The most distinctive residue of this site is a phenylalanine in a loop, greasy and directly preceded by two valines, with charged and polar strands close by. It belongs to 3-oxoacyl-ACP synthase from Bacillus, an enzyme family of fatty acid synthesis; the chain used here may be only one domain. The binder is an antibody Fv. Every call on binding below is a computed estimate, the structures are modelled too, and nothing is measured.

Target sequence: MIQEQTKIPRPILTQDAKERIENKLLISYLGEEEVLLTYYKDGYLYKNYITVADINPLNKTITCTDVVFHNQRMFKFGDVVEVE

Starting binder, VH and VL: VH: EVQLQESGPSLVKPSQTLSLTCSVTGDSITKGLWSWIRKFPGNKLEYMGYIMRSGRTEYHPSLKSRISITRDTSKNQYYLQLNSVTTEDTATYYCARASEFYWGQGTSVTVSS VL: DIVLTQSPATLSVTPGDSVSLSCRASQSLENLLHWYQQKSHESPRLLIKYTTEQESGIPSRFSGSGSGTDFTLSINSVETEDFGMYFCQQINVDPFTFGGGTKLEIK

Here is the predicted structure of the unmutated complex.
């Protein structure tokens, strides 16, 4: 079965969702806990298992370590849609 | 230096469960992420899934209904179970720690009557 | 899932030739792509990580380039030990899929 890949608009998050996300990112940062990060980029949603290595409130970014390949990746707070 | 070694049957009948063991030496399996990867005839590779440090697992969507990856930290081993196999599951199976590019030597499994 | 399409499927060359192997992705990977070599009866060997970073101990004749959806592995002056299978793998998102491979064989 072939599915078409269609770009979606940036999801709009409630304030409660934003606060839940922030709390889960902080818990991962403090506890080195693996979480599934969902983020928006260029019309698509992506998912990766990560641990939060650093939180930069000035730049509004997080630095994450990929749990599979251990490379570090940077994400903007505004691009994060869900943390599980 | 981490070493991985696959073991298990080389022949499995259709509809049975394929069970493989990966024995790890050189480091504890509680320290990192441990994967199963297979190579089909025709040289196609599939990343089947992995078990994380926390014990949480992630599986390729096409396998999710019939795959299980587990571990026994006291034996420093982790395992693959693949239920309800067909001839399409014939492949060389590798255990791996992908982040440091450690792969086992692979074990050939044929699914045949 | 992100699909990686490698071309050509088979590449027949004479030692000394220079070749390019293509890997195209169904979605942008940025630079999150690895290249592997697998010779008969061996486990895959990492050649290039993150599109361009040559792994330690890999001959300088191997190089990688590209970004986004188009990636290339180049081999300058193929040697007899280079014949075998070459795979790309995307490491952007789960599942971390592989391309179908390019077989490099002697002409």
């Amino acid at each position: 079965m072939i599915q078409e890949q269609t770009k979606i608009p940036r999801p709009i998050l409630t304030q409660d969702a934003k606060e839940r996300i922030e709390n889960k990112l902080l818990i991962s940062y403090l506890g080195e806990e693996e979480v599934l990060l969902t983020y928006y980029k260029d019309g698509y949603l992506y998912k990766n298992y990560i641990t939060v290595a650093d939180i930069n409130p000035l730049n509004k970014t997080i630095t994450c370590t990929d749990v599979v390949f251990h490379n570090q990746r940077m994400f903007k707070f505004g691009d994060v849609v869900e943390v599980e | 230096e981490v070493q991985l070694q696959e073991s298990g049957p080389s022949l499995v009948k259709p509809s049975q469960t394929l069970s493989l063991t990966c024995s790890v030496t050189g480091d504890s399996i509680t320290k990192g992420l441990w994967s199963w990867i297979r190579k089909f005839p025709g040289n196609k590779l599939e990343y089947m899934g992995y078990i994380m440090r926390s014990g949480r697992t992630e599986y390729h969507p096409s396998l999710k209904s019939r795959i299980s990856i587990t571990r026994d930290t006291s034996k420093n081993q982790y395992y693959l179970q693949l239920n309800s196999v067909t001839t399409e599951d014939t492949a060389t199976y590798y255990c791996a720690r992908a982040s440091e590019f450690y792969w086992g030597q692979g074990t050939s499994v044929t699914v045949s009557s | 899932d992100i699909v990686l399409t490698q071309s050509p499927a088979t590449l027949s060359v004479t030692p000394g030739d220079s070749v390019s192997l293509s890997c195209r992705a169904s979605q942008s990977l940025e630079n999150l792509l690895h290249w592997y070599q697998q010779k008969s009866h061996e486990s895959p060997r990492l050649l290039i990580k993150y599109t361009t970073e040559q792994e330690s101990g890999i001959p300088s004749r191997f190089s990688g380039s590209g970004s986004g959806t188009d990636f290339t592995l180049s081999i300058n002056s193929v040697e007899t030990e280079d014949f075998g299978m070459y795979f790309c793998q995307q490491i952007n998102v789960d599942p971390f899929t592989f391309g179908g491979g390019t077989k490099l064989e002697i002409k």

Binder residues carry the prefix H: or L:, and target residues carry none. Numbering runs sequentially along each chain. The phenylalanine is F69, and the valines are V67 and V68. In the starting model, H:L33, H:Y50 and H:M52 cover the valines, while L:I91 and L:F96 reach F69. Around this patch lie acidic E34, basic K41 and R73, and the tyrosines Y46 and Y49. Each step below is compared with the baseline, meaning the best design so far.

The first step makes two replacements in CDR-H2, H:R53→F and H:E58→P. The double variant binds the target worse, probably, and the baseline stays. Before the change, H:R53 sits loosely near E32 and E34, and H:E58 hydrogen-bonds to Y49 and lies against it. Afterwards neither new side chain has a reliably placed contact. One plausible reason is that phenylalanine lacks arginine's positive charge beside two acids, but the step cannot divide the loss between the two positions.

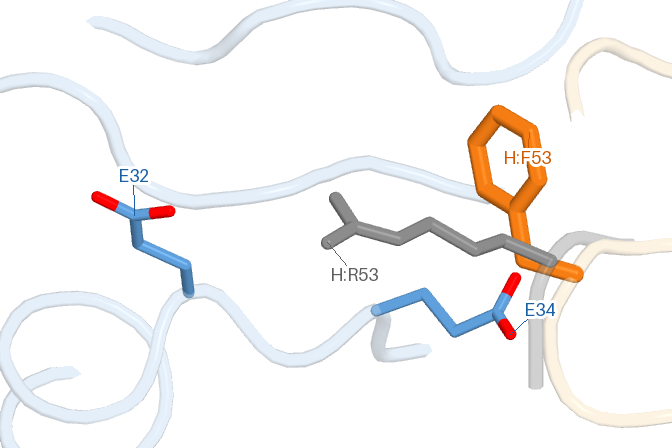
Close-up of H:R53→F with target residues E32 and E34; the old side chain is gray, the new one orange and the target's residues blue. Here and below, any dashes link polar atoms that lie close in one sampled model; the description keeps to bonds found in a majority of the models.

Next comes L:E30→D in CDR-L1. It is predicted to be neutral for binding, and the baseline stays. L:E30 forms a salt bridge with K41, and the aspartate forms the same one. The likely reason is that the negative charge is kept, although the side chain is shorter.

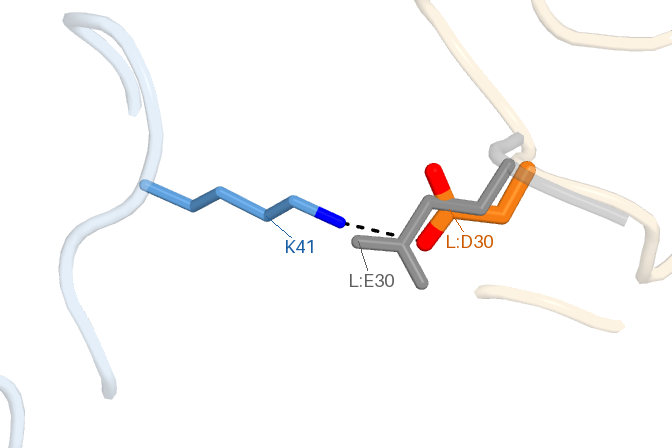
Close-up of L:E30→D with target residue K41.

The binder is now changed by L:V93→E, in CDR-L3. What follows for binding is, by prediction, no net effect, so the baseline is kept. The valine rests against Y46, and so does the glutamate. Elsewhere the backbone of L:D1 gains a hydrogen bond to Q5, and L:Q27 comes to lie against Y44. These additions bring no predicted gain, and the contacts do not say why.

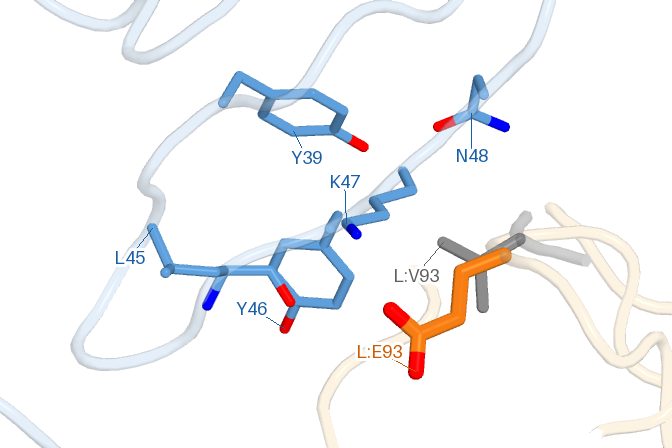
Close-up of L:V93→E with target residues Y39, L45, Y46, K47 and N48.

When H:R56→I is introduced in CDR-H2, the complex with the target is predicted to be weaker. The baseline remains as it was. The arginine side chain hydrogen-bonds to the backbone of E34 and E84 and also lies along Y49, whereas the isoleucine has no dependable contact in the model. An inference is that a purely greasy side chain suits these polar surroundings poorly.

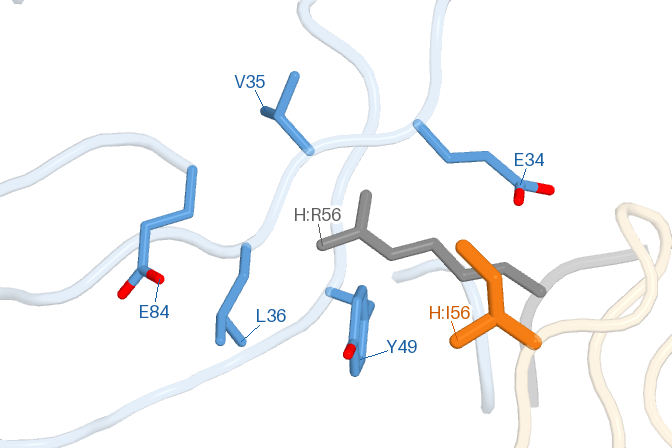
Close-up of H:R56→I with target residues E34, V35, L36, Y49 and E84.

In CDR-H3, the step is H:A98→P. This variant binds the target far better, probably, and it becomes the baseline. The alanine only grazes V68 and F69, while the proline sits firmly against both. Next to it, H:S99 gains a backbone-to-backbone hydrogen bond with V68. The larger nonpolar side chain probably covers the greasy loop more fully than alanine's single methyl group.

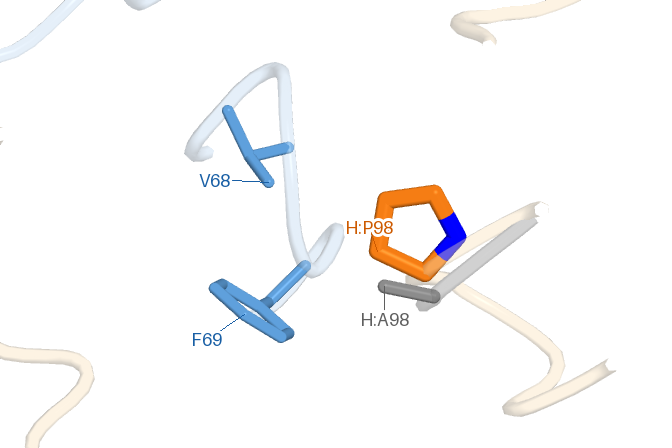
Close-up of H:A98→P with target residues V68 and F69.

Two replacements go in together: H:L33→Y in CDR-H1 and L:I91→V in CDR-L3. The pair is predicted to be strongly unfavorable for binding, and the baseline holds. H:L33 covers V67 and V68, and L:I91 touches F69; neither new residue keeps a reliable contact. The bulkier, partly polar tyrosine may fit poorly beside the valines, but the valine at L:91 could also contribute, and this step does not separate them.

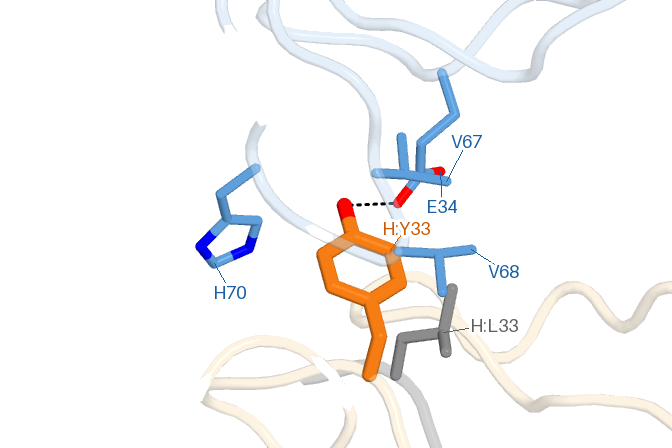
Close-up of H:L33→Y with target residues E34, V67, V68 and H70.

The same heavy-chain position is then changed by H:L33→V alone. What follows for binding is a predicted enhancement, and the variant becomes the baseline. Valine touches V67 and V68 just as leucine does, so the list of contacts does not account for the gain. A smaller nonpolar side chain may simply fit this spot more easily.

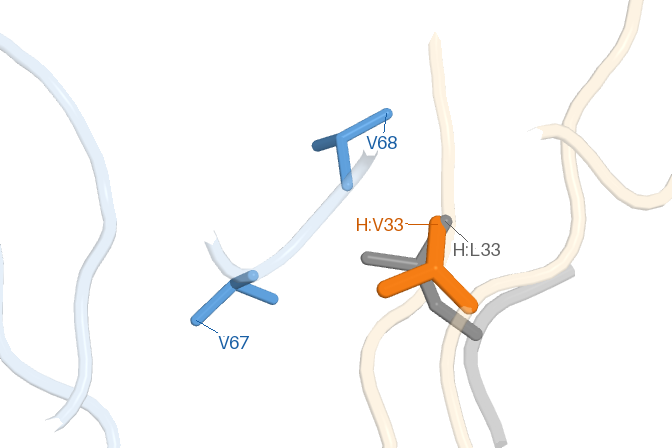
Close-up of H:L33→V with target residues V67 and V68.

Another paired step follows, H:E58→D in CDR-H2 with L:V93→S in CDR-L3. When both are introduced, the complex with the target is predicted to be tighter, and the pair enters the baseline. H:D58 still lies against Y49 but loses the hydrogen bond that H:E58 makes to it. L:S93 stays against Y46, as the valine does, and its side chain adds a hydrogen bond to the backbone of K47. H:F101 also reaches F69, L:D1 bonds through its backbone to Q5, and L:Q27 meets Y44. Serine's small polar group may help beside an exposed strand, though the credit cannot be assigned to either replacement.

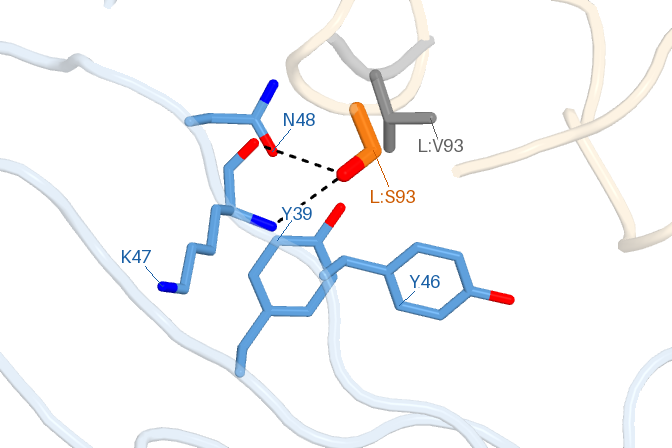
Close-up of L:V93→S with target residues Y39, Y46, K47 and N48.

The next replacement is L:N92→E, also in CDR-L3. The variant binds the target better, probably, and is carried forward as the baseline. The asparagine hydrogen-bonds to R73 through its side chain, and through its backbone to N48 and R73. The glutamate forms salt bridges with both K41 and R73, hydrogen-bonds to Y39 and lies against Y46, while its backbone bonds to Y39 and R73. A negative charge between two basic residues is the likely advantage. At the edge, L:V3 and L:S26 gain contact with E4, and L:D1 loses its bond to Q5.

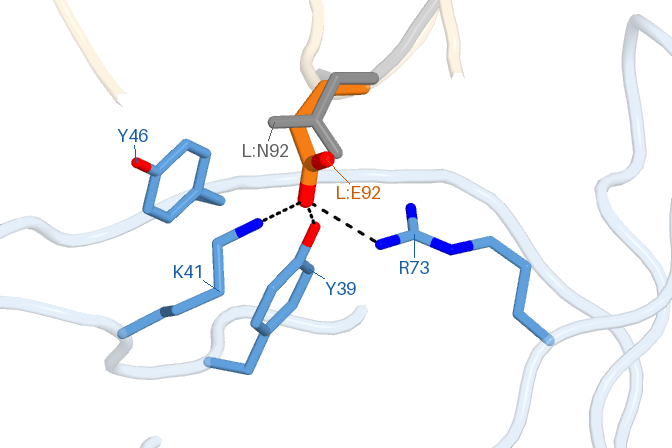
Close-up of L:N92→E with target residues Y39, K41, Y46 and R73.

Back in CDR-H1, the step is H:V33→K. It is predicted to be strongly unfavorable for binding, and the baseline stays. The valine's contact with V67 and V68 is gone, and the lysine settles in no trustworthy position. A long, positively charged side chain is probably a poor partner for two nonpolar valines.

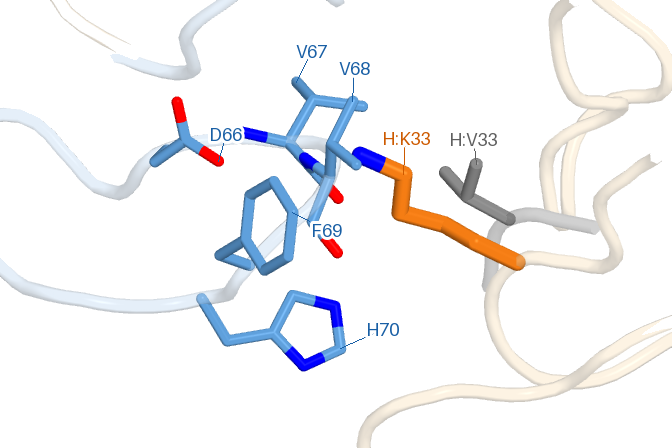
Close-up of H:V33→K, the variant laid onto the earlier design's pose, with target residues D66, V67, V68, F69 and H70.

The binder is changed by H:R56→E in CDR-H2. What follows for binding is, as predicted, no net effect, and the arginine is retained. In the current baseline its side chain hydrogen-bonds to the backbone of E34. The glutamate holds no lasting contact, and the backbone bond from H:R53 to E34 disappears as well. These losses would suggest a penalty, yet none is predicted. Glutamate is at least polar, unlike the isoleucine tried here earlier, which may be why it is tolerated.

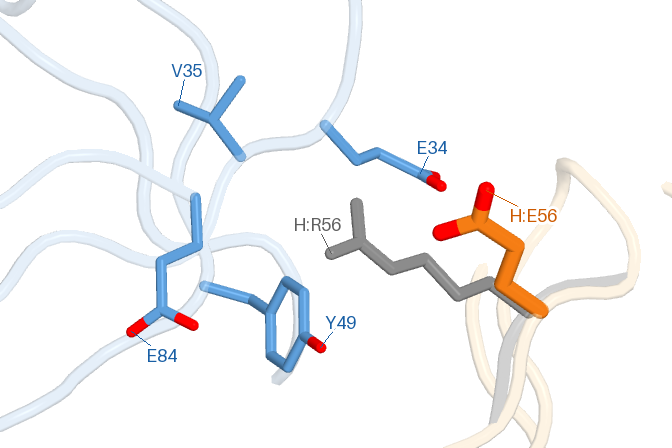
Close-up of H:R56→E with target residues E34, V35, Y49 and E84.

When H:S99→A is introduced in CDR-H3, the complex with the target is predicted to be no different. The baseline stays. Serine rests against F69 and H70, and alanine does the same; the only listed loss is the contact of L:Q27 with Q5. The small size of both residues probably matters more here than the serine hydroxyl.

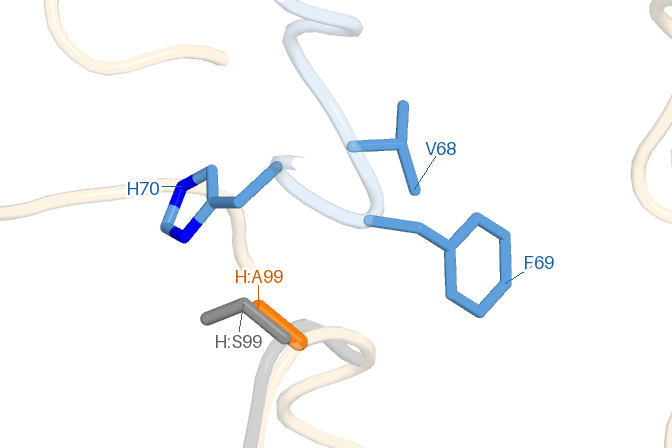
Close-up of H:S99→A with target residues V68, F69 and H70.

In CDR-L3, the replacement is L:D94→L. This variant binds the target about equally, probably, and the baseline is unchanged. The backbone-to-backbone hydrogen bond with K47 survives. The leucine side chain also spreads over K47, N48 and Y49, and the backbone of L:E92 picks up N48, while H:R53 drops its bond to E34. The added greasy contact may be worth little on a largely polar stretch.

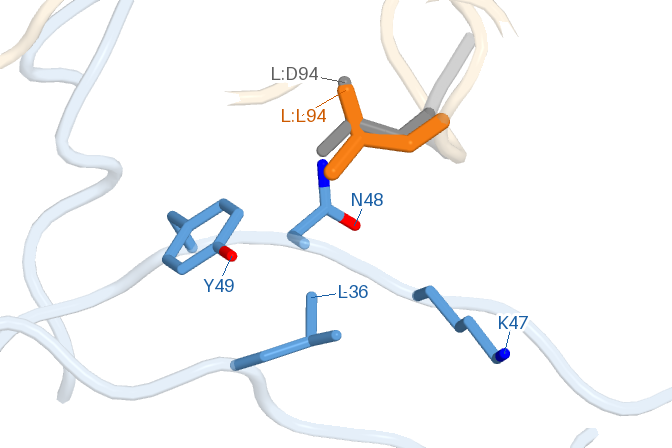
Close-up of L:D94→L with target residues L36, K47, N48 and Y49.

H:V33→W brings the largest side chain to the CDR-H1 position. It is predicted to be strongly unfavorable for binding, so valine remains in the baseline. Tryptophan still touches V67 and V68, so those contacts alone do not explain the drop. Its bulk may strain the fit. Around it, H:S99 loses F69, and L:V3 and L:S26 leave E4, while L:S26 and L:D1 turn to Q5.

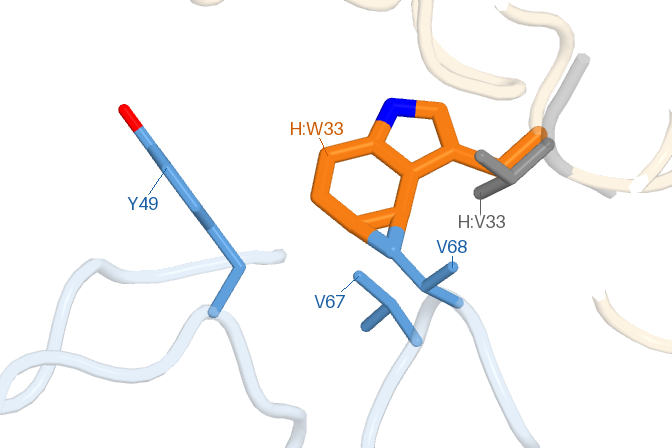
Close-up of H:V33→W with target residues Y49, V67 and V68.

The binder is changed by L:Y50→F, in CDR-L2. What follows for binding is, by prediction, no net effect, and the tyrosine stays. Both residues lie against N71. Several light-chain contacts near the target's first residues rearrange, including a lost hydrogen bond from L:Q27 to Q5. The shared aromatic ring is probably what counts, since removing the hydroxyl changes little.

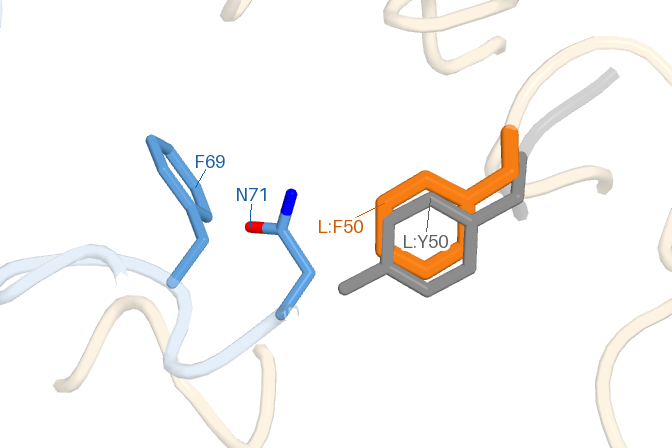
Close-up of L:Y50→F with target residues F69 and N71.

Two replacements are made together, H:V33→I in CDR-H1 and L:L29→G in CDR-L1. With both introduced, the complex with the target is predicted to be much weaker, and the baseline stands. Isoleucine still covers V67 and V68. L:L29 has only a faint contact with K41, and the glycine a faint one with Y46. L:V3 and L:S26 lose E4, and L:Q27 loses its hydrogen bond to Q5. Isoleucine's extra bulk is one possible cause, but glycine, which removes a whole side chain, is another.

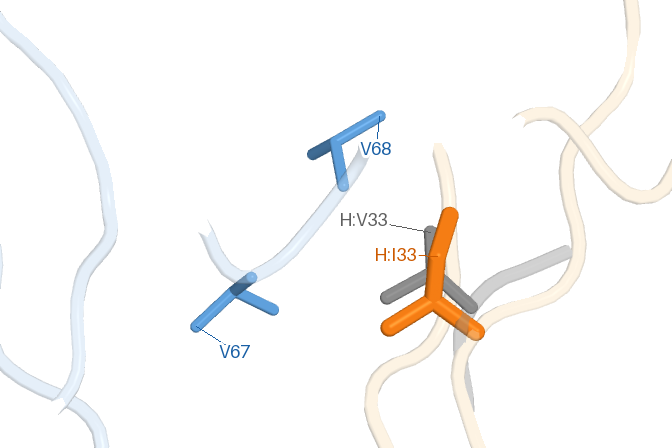
Close-up of H:V33→I with target residues V67 and V68.

H:P98→L returns to CDR-H3. The variant binds the target about equally, probably, and proline is kept. Leucine meets V68 and F69 as proline does. L:H34 gains contact with F69, and the backbone of L:E92 gains N48, but H:S99 loses F69. Two different nonpolar side chains serve here, which suggests that greasy coverage matters more than proline's particular shape.

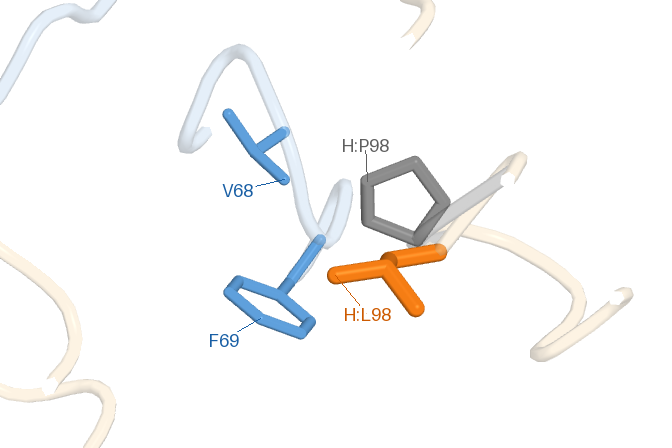
Close-up of H:P98→L with target residues V68 and F69.

The best design overall is therefore the baseline set by L:N92→E. It also carries H:A98→P, H:L33→V, H:E58→D and L:V93→S, and it is predicted to bind far better than the start.

Final binder, VH and VL: VH: EVQLQESGPSLVKPSQTLSLTCSVTGDSITKGVWSWIRKFPGNKLEYMGYIMRSGRTDYHPSLKSRISITRDTSKNQYYLQLNSVTTEDTATYYCARPSEFYWGQGTSVTVSS VL: DIVLTQSPATLSVTPGDSVSLSCRASQSLENLLHWYQQKSHESPRLLIKYTTEQESGIPSRFSGSGSGTDFTLSINSVETEDFGMYFCQQIESDPFTFGGGTKLEIK

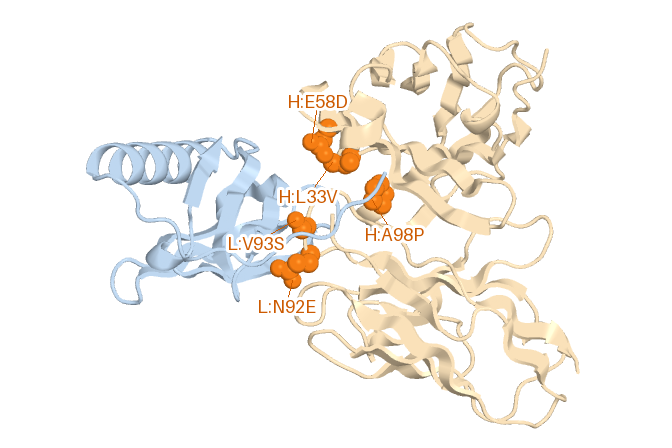
The whole final complex, with the target pale blue, the binder pale orange and the side chains that differ from the start shown as orange spheres.

What the predictions favor begins with the greasy loop. V67, V68 and F69 want compact nonpolar partners. At H:33, valine is preferred over leucine; lysine and tryptophan are each strongly disfavored, and tyrosine and isoleucine fare badly in steps that also change the light chain. At H:98, proline or leucine serves well, and alanine appears too small. H:Y50, H:M52, H:F101, L:I91 and L:F96 complete the cover in the final model, though only L:I91 among them is varied, and never alone.

The basic pair K41 and R73 wants a negative charge, which glutamate at L:92 supplies. At L:30, aspartate does as well as glutamate in the starting context. Beside Y46 and K47, serine at L:93 is favored only as part of a pair, while glutamate there is neutral.

Along E34 and Y49, the predictions advise against isoleucine at H:56, though glutamate is tolerated despite its lost contacts. Phenylalanine at H:53 together with proline at H:58 is also disfavored, while aspartate at H:58 belongs to a favorable pair. H:S99, L:Y50 and L:D94 each tolerate the one replacement tried. Above all, keeping a contact does not guarantee a good prediction: tryptophan at H:33 still touches both valines and is strongly disfavored.